# Side-chain swaps in a minibinder against a Methylobacterium protein

Target, a putative restriction endonuclease domain-containing protein from Methylobacterium (possibly one domain of it): MRAAETRDPPMSLDGFLAFLAERPAGERWDLADGVPLMNAQPTRRHDWIQTNILESLRQHRRRHGSPWRPSGPSQVPVPGGARTVAPDILAAPDDGRHDLCVTPAPLVVFEVLSPSDTPRRQTSTLAASAAVTSIRCVVLVRQDRRAVTVHRRSPAGGLSPAACTESVDLPEIGVTLTLAAIYDDIPLP

Starting minibinder, 63 residues: MKNKEKALKKAMKASDKAQDALAELMLKLYEETGSQEVLKMALELEGKIVRFFYRARNWIKRN

The predicted pose of the binder on its target:
């Protein structure tokens, strides 16, 4: 655990956003139960995969005039406490609140998993995302091999594993992403 | 003071290993059963452990 400066009691969401504004550029942070946690820096492969996904989503939006915007990492507040998740890629409705420093209601989120394949990060992302009911789909993308895991929100309201094939179907945003596009020009180990 | 900090770092490393093992179990259970309760338990556990070590570090630095 890599916690930030000393604070007691726990940091609020607004306190965390103010804390982030004071951090050096390039630091990556999450909020867990009021404690800011610093994340490891992404690999170059992580950034290349993230760029492929973001490019595909932007091209789709431009072609179809989609009512959502794709973006890189943004803080997503998690209900029920002082917690955020910052997925690597988000697709969220354009709700006219362009100056917010959070994305309160994303539809689809993507996480490019660390090269160490840590179940703790997968579990944390899934658990936090399950609590954010606007999130219809969580896409976990491996960088150590050509593999994608999809978790989709059921009509009952919970996330559950979905079949993973040669493509990722995202009817919630009207997009199909092929694994070929996600991993285009990516040197894998 | 350095002894307390060294002991805390050792405890955090042991906790990280235990958390990784638990997360692996919880992920398998969730993937096999679809249990939202398992996900909720994982989120609660993460928060409590993170909060505990943050408070312990702060206490050591103040004392």
């Amino acid at each position: 655990m890599r916690a930030a400066e000393t604070r007691d009691p726990p940091m609020s969401l607004d306190g965390f956003l103010a804390f982030l504004a004071e951090r050096p550029a390039g630091e990556r942070w999450d909020l867990a139960d009021g404690v800011p946690l610093m994340n490891a820096q992404p690999t170059r492969r992580h950034d290349w995969i993230q760029t492929n996904i973001l490019e595909s989503l932007r091209q789709h939006r431009r072609r179809h005039g989609s009512p959502w915007r794709p973006s890189g990492p943004s803080q997503v507040p998690v209900p029920g406490g002082a917690r955020t998740v910052a997925p690597d890629i988000l697709a969220a409705p354009d709700d006219g609140r362009h100056d917010l420093c959070v994305t309160p209601a994303p539809l689809v989120v993507f996480e490019v998993l660390s090269p160490s394949d840590t179940p703790r990060r997968q579990t944390s992302t899934l658990a936090a995302s399950a609590a954010v009911t606007s999130i219809r789909c969580v896409v976990l993308v491996r960088q150590d091999r050509r593999a994608v895991t999809v978790h989709r929100r059921s009509p009952a309201g919970g996330l559950s594993p979905a079949a993973c094939t040669e493509s990722v179907d995202l009817p919630e945003i009207g997009v199909t992403l092929t694994l070929a596009a996600i991993y285009d020009d990516i040197p894998l180990p | 003071m350095k002894n307390k900090e060294k002991a805390l770092k050792k405890a955090m490393k042991a906790s990280d290993k235990a958390q990784d093992a638990l997360a692996e179990l919880m992920l398998k259970l969730y993937e096999e059963t679809g249990s939202q309760e398992v996900l909720k338990m994982a989120l609660e556990l993460e928060g409590k452990i993170v909060r505990f070590f943050y408070r312990a570090r702060n206490w050591i630095k103040r004392n």

The binder's two helices faced the target's helical stretch from P119 to A128, its strand residues near V35 and L159, and its N-terminal loop. All structures and binding outcomes were computed with a model, and none was measured. Each mutant was compared with its parent, the best design up to that point.

## A23R, F53Y and Y54I

The first mutant combined A to R at position 23, F to Y at position 53 and Y to I at position 54. A23 had touched target P119, R120 and T123, F53 had no stable partner, and Y54 had lain against target T6, R7 and V35.

The mutant ranked far worse and was dropped. I54 reached only target P9, and Y53 found no lasting contact. Binder D16 and D20 lost their salt bridges to target R120, possibly because R23 crowded it with a second positive charge.

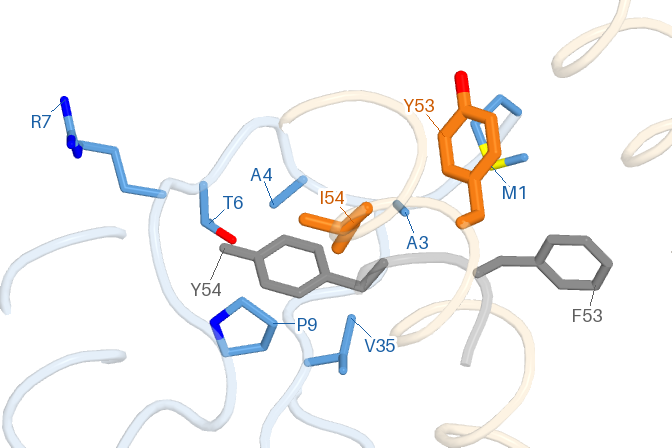
Y54I and F53Y near target T6, R7, P9 and V35, with old side chains gray, new ones orange and target residues blue. Each close-up shows one of several predicted models, with close polar atoms joined by dashes; only those that persist from model to model count as bonds in the text.

## A23G and L43A

A to G at position 23 was paired with L to A at position 43. A23 had rested against target P119 and R120, and L43 against R83, A127 and A128.

By the score, the pair was inferior. Both smaller residues only grazed the target, suggesting lost packing, although glycine may also have loosened the first helix.

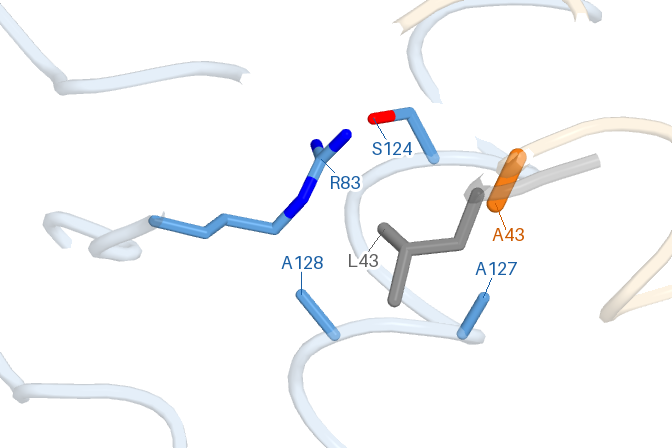
L43A beside target R83, S124, A127 and A128.

## E24Y, L27Y and Q36E

The swaps were E to Y at position 24, L to Y at position 27 and Q to E at position 36. The old residues had touched target P119, Q122 and G158, respectively, and Q36 had hydrogen-bonded to the L159 backbone.

The model judged this mutant much less likely to bind and could not place it reliably. Crowding by the two rings or loss of glutamine's hydrogen-bond donor may have been responsible.

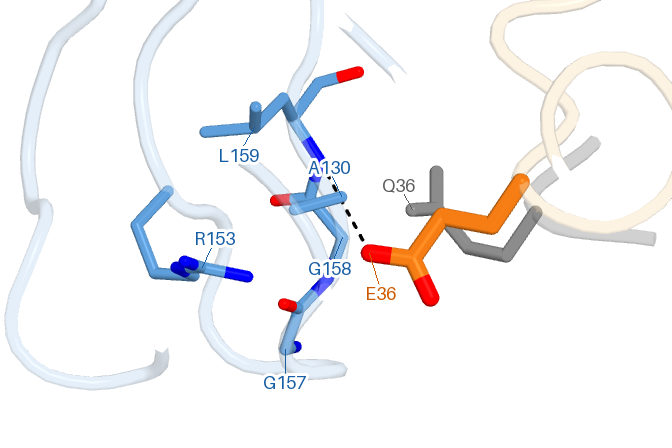
Q36E near target R153, G158 and L159.

## A23M, Q36R and Y54L

This mutant carried A to M at position 23, Q to R at position 36 and Y to L at position 54. The original residues had met the target around R120, L159 and R7, respectively.

It was far inferior to the parent. No dependable binding geometry emerged, so the responsible swap could not be identified.

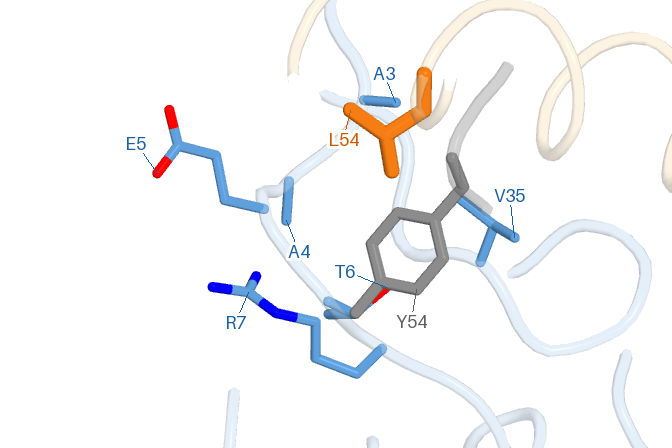
Y54L near target T6, R7 and V35.

## Y54Q

Y to Q at position 54 was tested alone. The tyrosine had contacted target T6, R7 and V35 and hydrogen-bonded to the R7 backbone.

The ranking hardly moved, and the starting design remained the parent. Q54 still touched V35 and hydrogen-bonded to T6, while binder N58 and K61 gained polar contacts with the same loop. An aromatic ring appeared dispensable here.

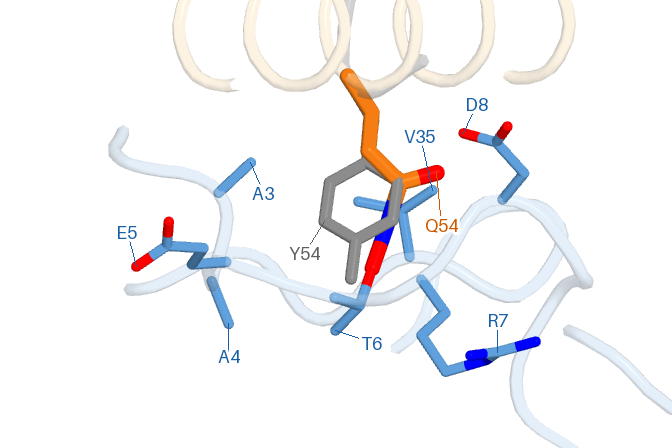
Y54Q beside target T6, R7 and V35.

## E46Y and R51N

E to Y at position 46 accompanied R to N at position 51, both in the second helix. E46 had formed a salt bridge with target R83 and a hydrogen bond with S124. R51 had touched target P10 and paired with D33.

This mutant ranked better and became the parent. Y46 lay against target L37, R120, R121 and S124 and hydrogen-bonded to R121, while N51 bonded to the D33 backbone. The ring's broad contact may have outweighed two lost salt bridges, though this pair did not separate the swaps.

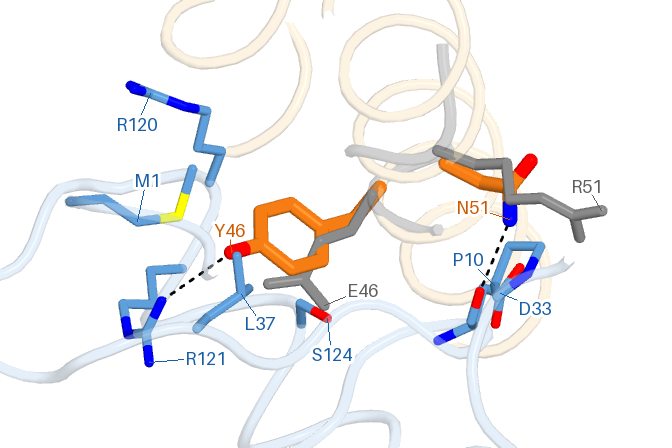
E46Y and R51N among target D33, L37, R120, R121 and S124.

## A23D and Y54N

Next came A to D at position 23 and Y to N at position 54. In the new parent, A23 touched target P119 and R120, while Y54 contacted P10 and V35 and hydrogen-bonded to T6.

Binding became much less likely, by the model. N54 kept T6 and V35, and D23 gained a salt bridge to R120, but binder D20 lost packing and a hydrogen bond there. The new carboxylate may have disturbed an already favorable arrangement.

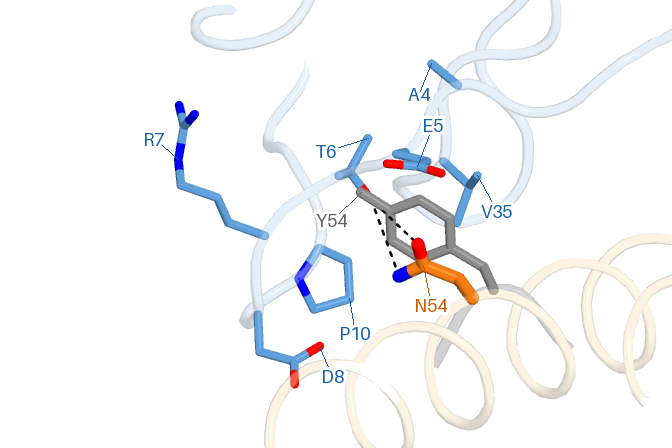
Y54N near target T6, P10 and V35.

## Y30V

Y to V at position 30 was a single swap in the first helix. Y30 had nestled among target L126, H151, L159 and P161, hydrogen-bonding to H151 and the L159 backbone.

The mutant ranked far below its parent, and its placement on the target was uncertain. Valine was probably too short to fill this largely nonpolar site, and it had no hydroxyl for the hydrogen bonds.

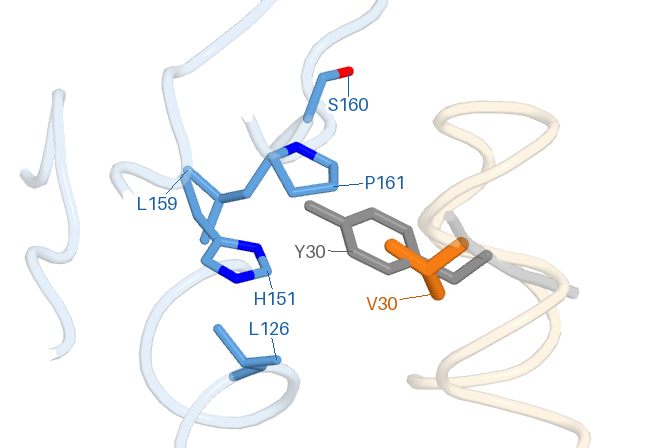
Y30V among target L126, H151, L159 and P161.

## R57K and R62M

Near the binder's C terminus, R to K at position 57 was combined with R to M at position 62. R57 had brushed target A3 and E5, and R62 had formed a salt bridge with D8.

The score was essentially unchanged, so the parent stayed. Neither new residue held a persistent contact, suggesting that the peripheral salt bridge had contributed little.

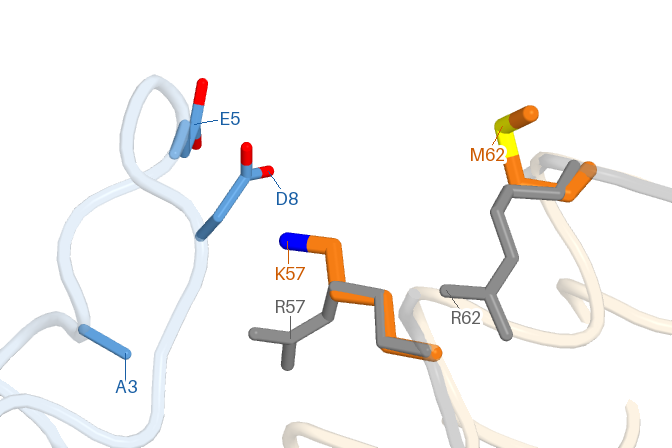
R57K and R62M near target A3, E5 and D8.

## D16E, Y46H and R62K

The swaps were D to E at position 16, Y to H at position 46 and R to K at position 62. D16 and R62 had paired with target R120 and D8, respectively, and Y46 had spanned L37, R120, R121 and S124.

The mutant ranked about level with the parent, which was retained. Both salt bridges survived, as expected with the charges conserved. H46 touched only S124, so a smaller ring seemed tolerable in this combination.

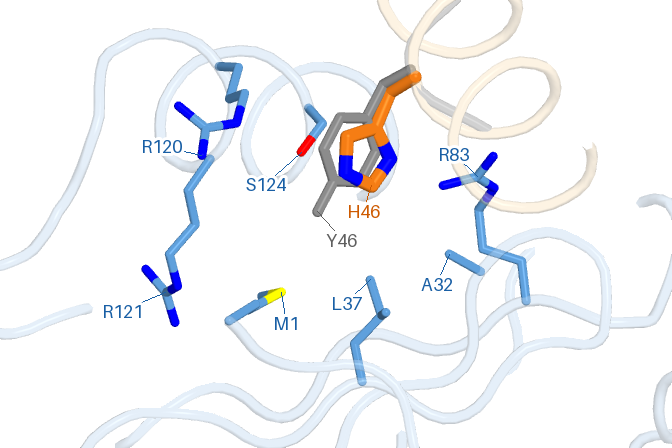
Y46H near target L37, R120, R121 and S124.

## L43Y and N58Q

L to Y at position 43 came with N to Q at position 58. L43 had sat against target R83, A127 and A128, and N58 had hydrogen-bonded to the T6 backbone.

By the model, this mutant was less likely to bind. Y43 gained no new partners and lost the backbone hydrogen bond to R83, while Q58 had no stable contact. Either lost bond could have mattered.

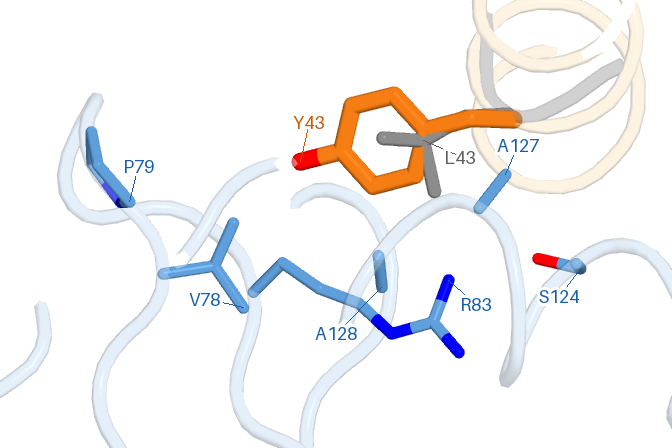
L43Y beside target R83, A127 and A128.

## A23P and Y46L

This mutant had A to P at position 23 and Y to L at position 46. A23 had adjoined target P119 and R120, and Y46 had covered L37, R120, R121 and S124.

It proved far inferior by the score, with no trustworthy modelled complex. Proline probably distorted the first helix, which left leucine's own effect unknown.

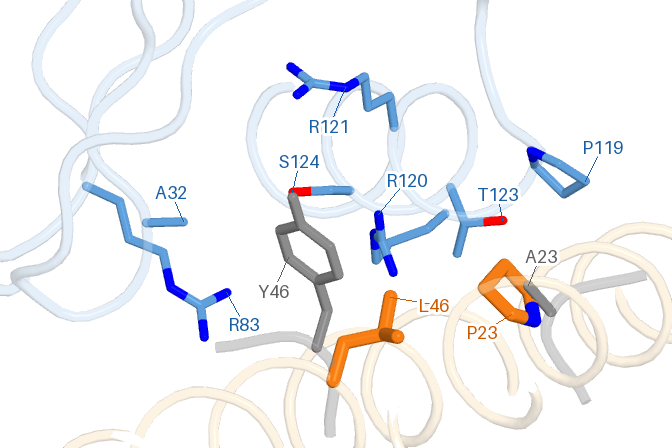
Y46L and A23P near target P119, R120, T123 and S124.

## A42Y

A to Y at position 42 changed a second-helix residue that had made only glancing contact with target T123.

The mutant was superior by the score and replaced the parent. Y42 lay along target R120, T123 and S124, and binder L43 gained contact with S124. The ring apparently filled space that alanine had left open.

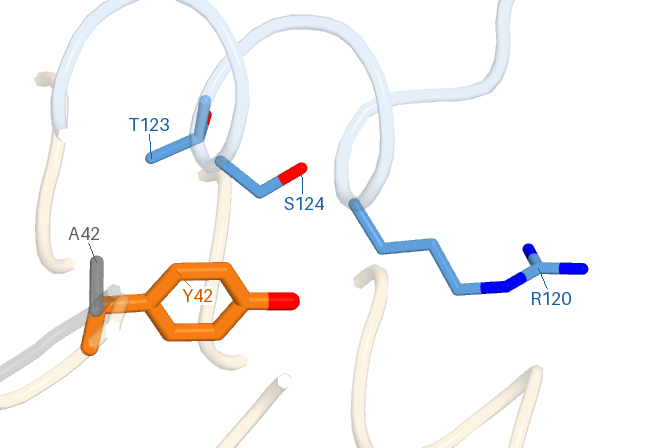
A42Y beside target R120, T123 and S124.

## D16N, K48R and R62D

D to N at position 16 was joined by K to R at position 48 and R to D at position 62. D16 and R62 had formed salt bridges with target R120 and D8, respectively, and K48 had grazed D33.

The model rated this mutant more likely to bind, and all three swaps were carried forward. N16 held R120 through a hydrogen bond, R48 remained marginal, and D62 paired with target R7. Binder Y54 gained contacts with T6 and D8. A better fit to the N-terminal loop was plausible, but no swap was isolated.

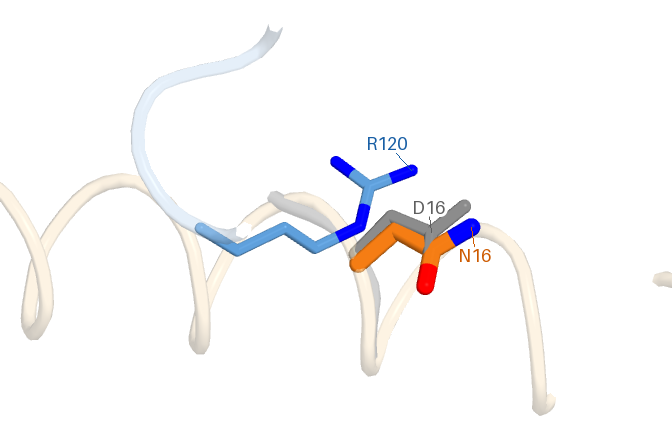
D16N beside target R120.

## Y46E

Y to E at position 46 restored the starting residue. In this parent, Y46 rested on target R120 and S124.

The reversal ranked far worse and was discarded. E46 recovered its salt bridge to R83 and hydrogen bond to S124, but binder D20 lost its bond to the R120 backbone and L43 lost contact with S124. Ring packing appeared more valuable here than the charge pair.

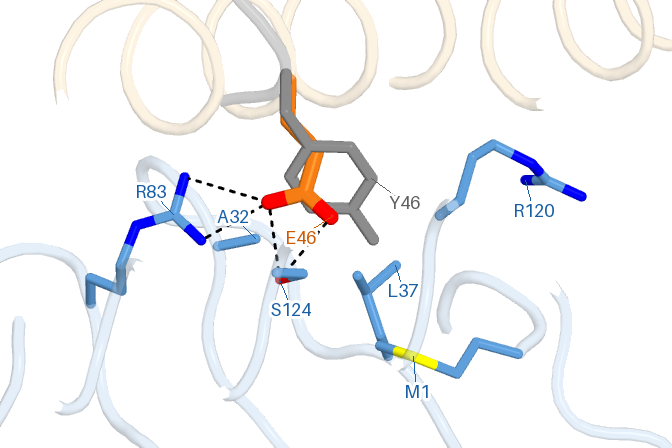
Y46E near target R83, R120 and S124.

## The resulting design

The best design carried D16N, A42Y, E46Y, K48R, R51N and R62D. It ranked far better than the start, with a confidently predicted interface.

Final sequence: MKNKEKALKKAMKASNKAQDALAELMLKLYEETGSQEVLKMYLELYGRIVNFFYRARNWIKDN

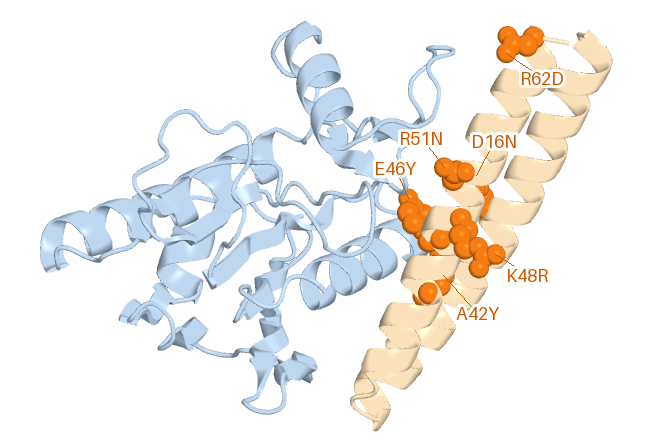
The final complex, with the target pale blue, the binder pale orange and side chains changed from the start as orange spheres.

## What the target wants from a binder

The predictions favor tyrosines at binder positions 42 and 46, against the target helix around R120 and S124, and another at position 30, reaching H151 among nonpolar neighbors. Single swaps supported all three, although histidine at 46 was tolerated in one combination. The favored design also held target R120 with polar N16 and acidic D20.

A23, Q36 and L43 appear worth keeping. Every mutant that altered them ranked worse, though always with other swaps present. Contacts with the target's N-terminal loop seem more forgiving: position 54 accepted glutamine, and position 62 varied in charge without evident penalty.

The predictions argue against valine at 30, glutamate at 46 and, more tentatively, proline or bulk at 23. They also caution against trading close packing for a salt bridge.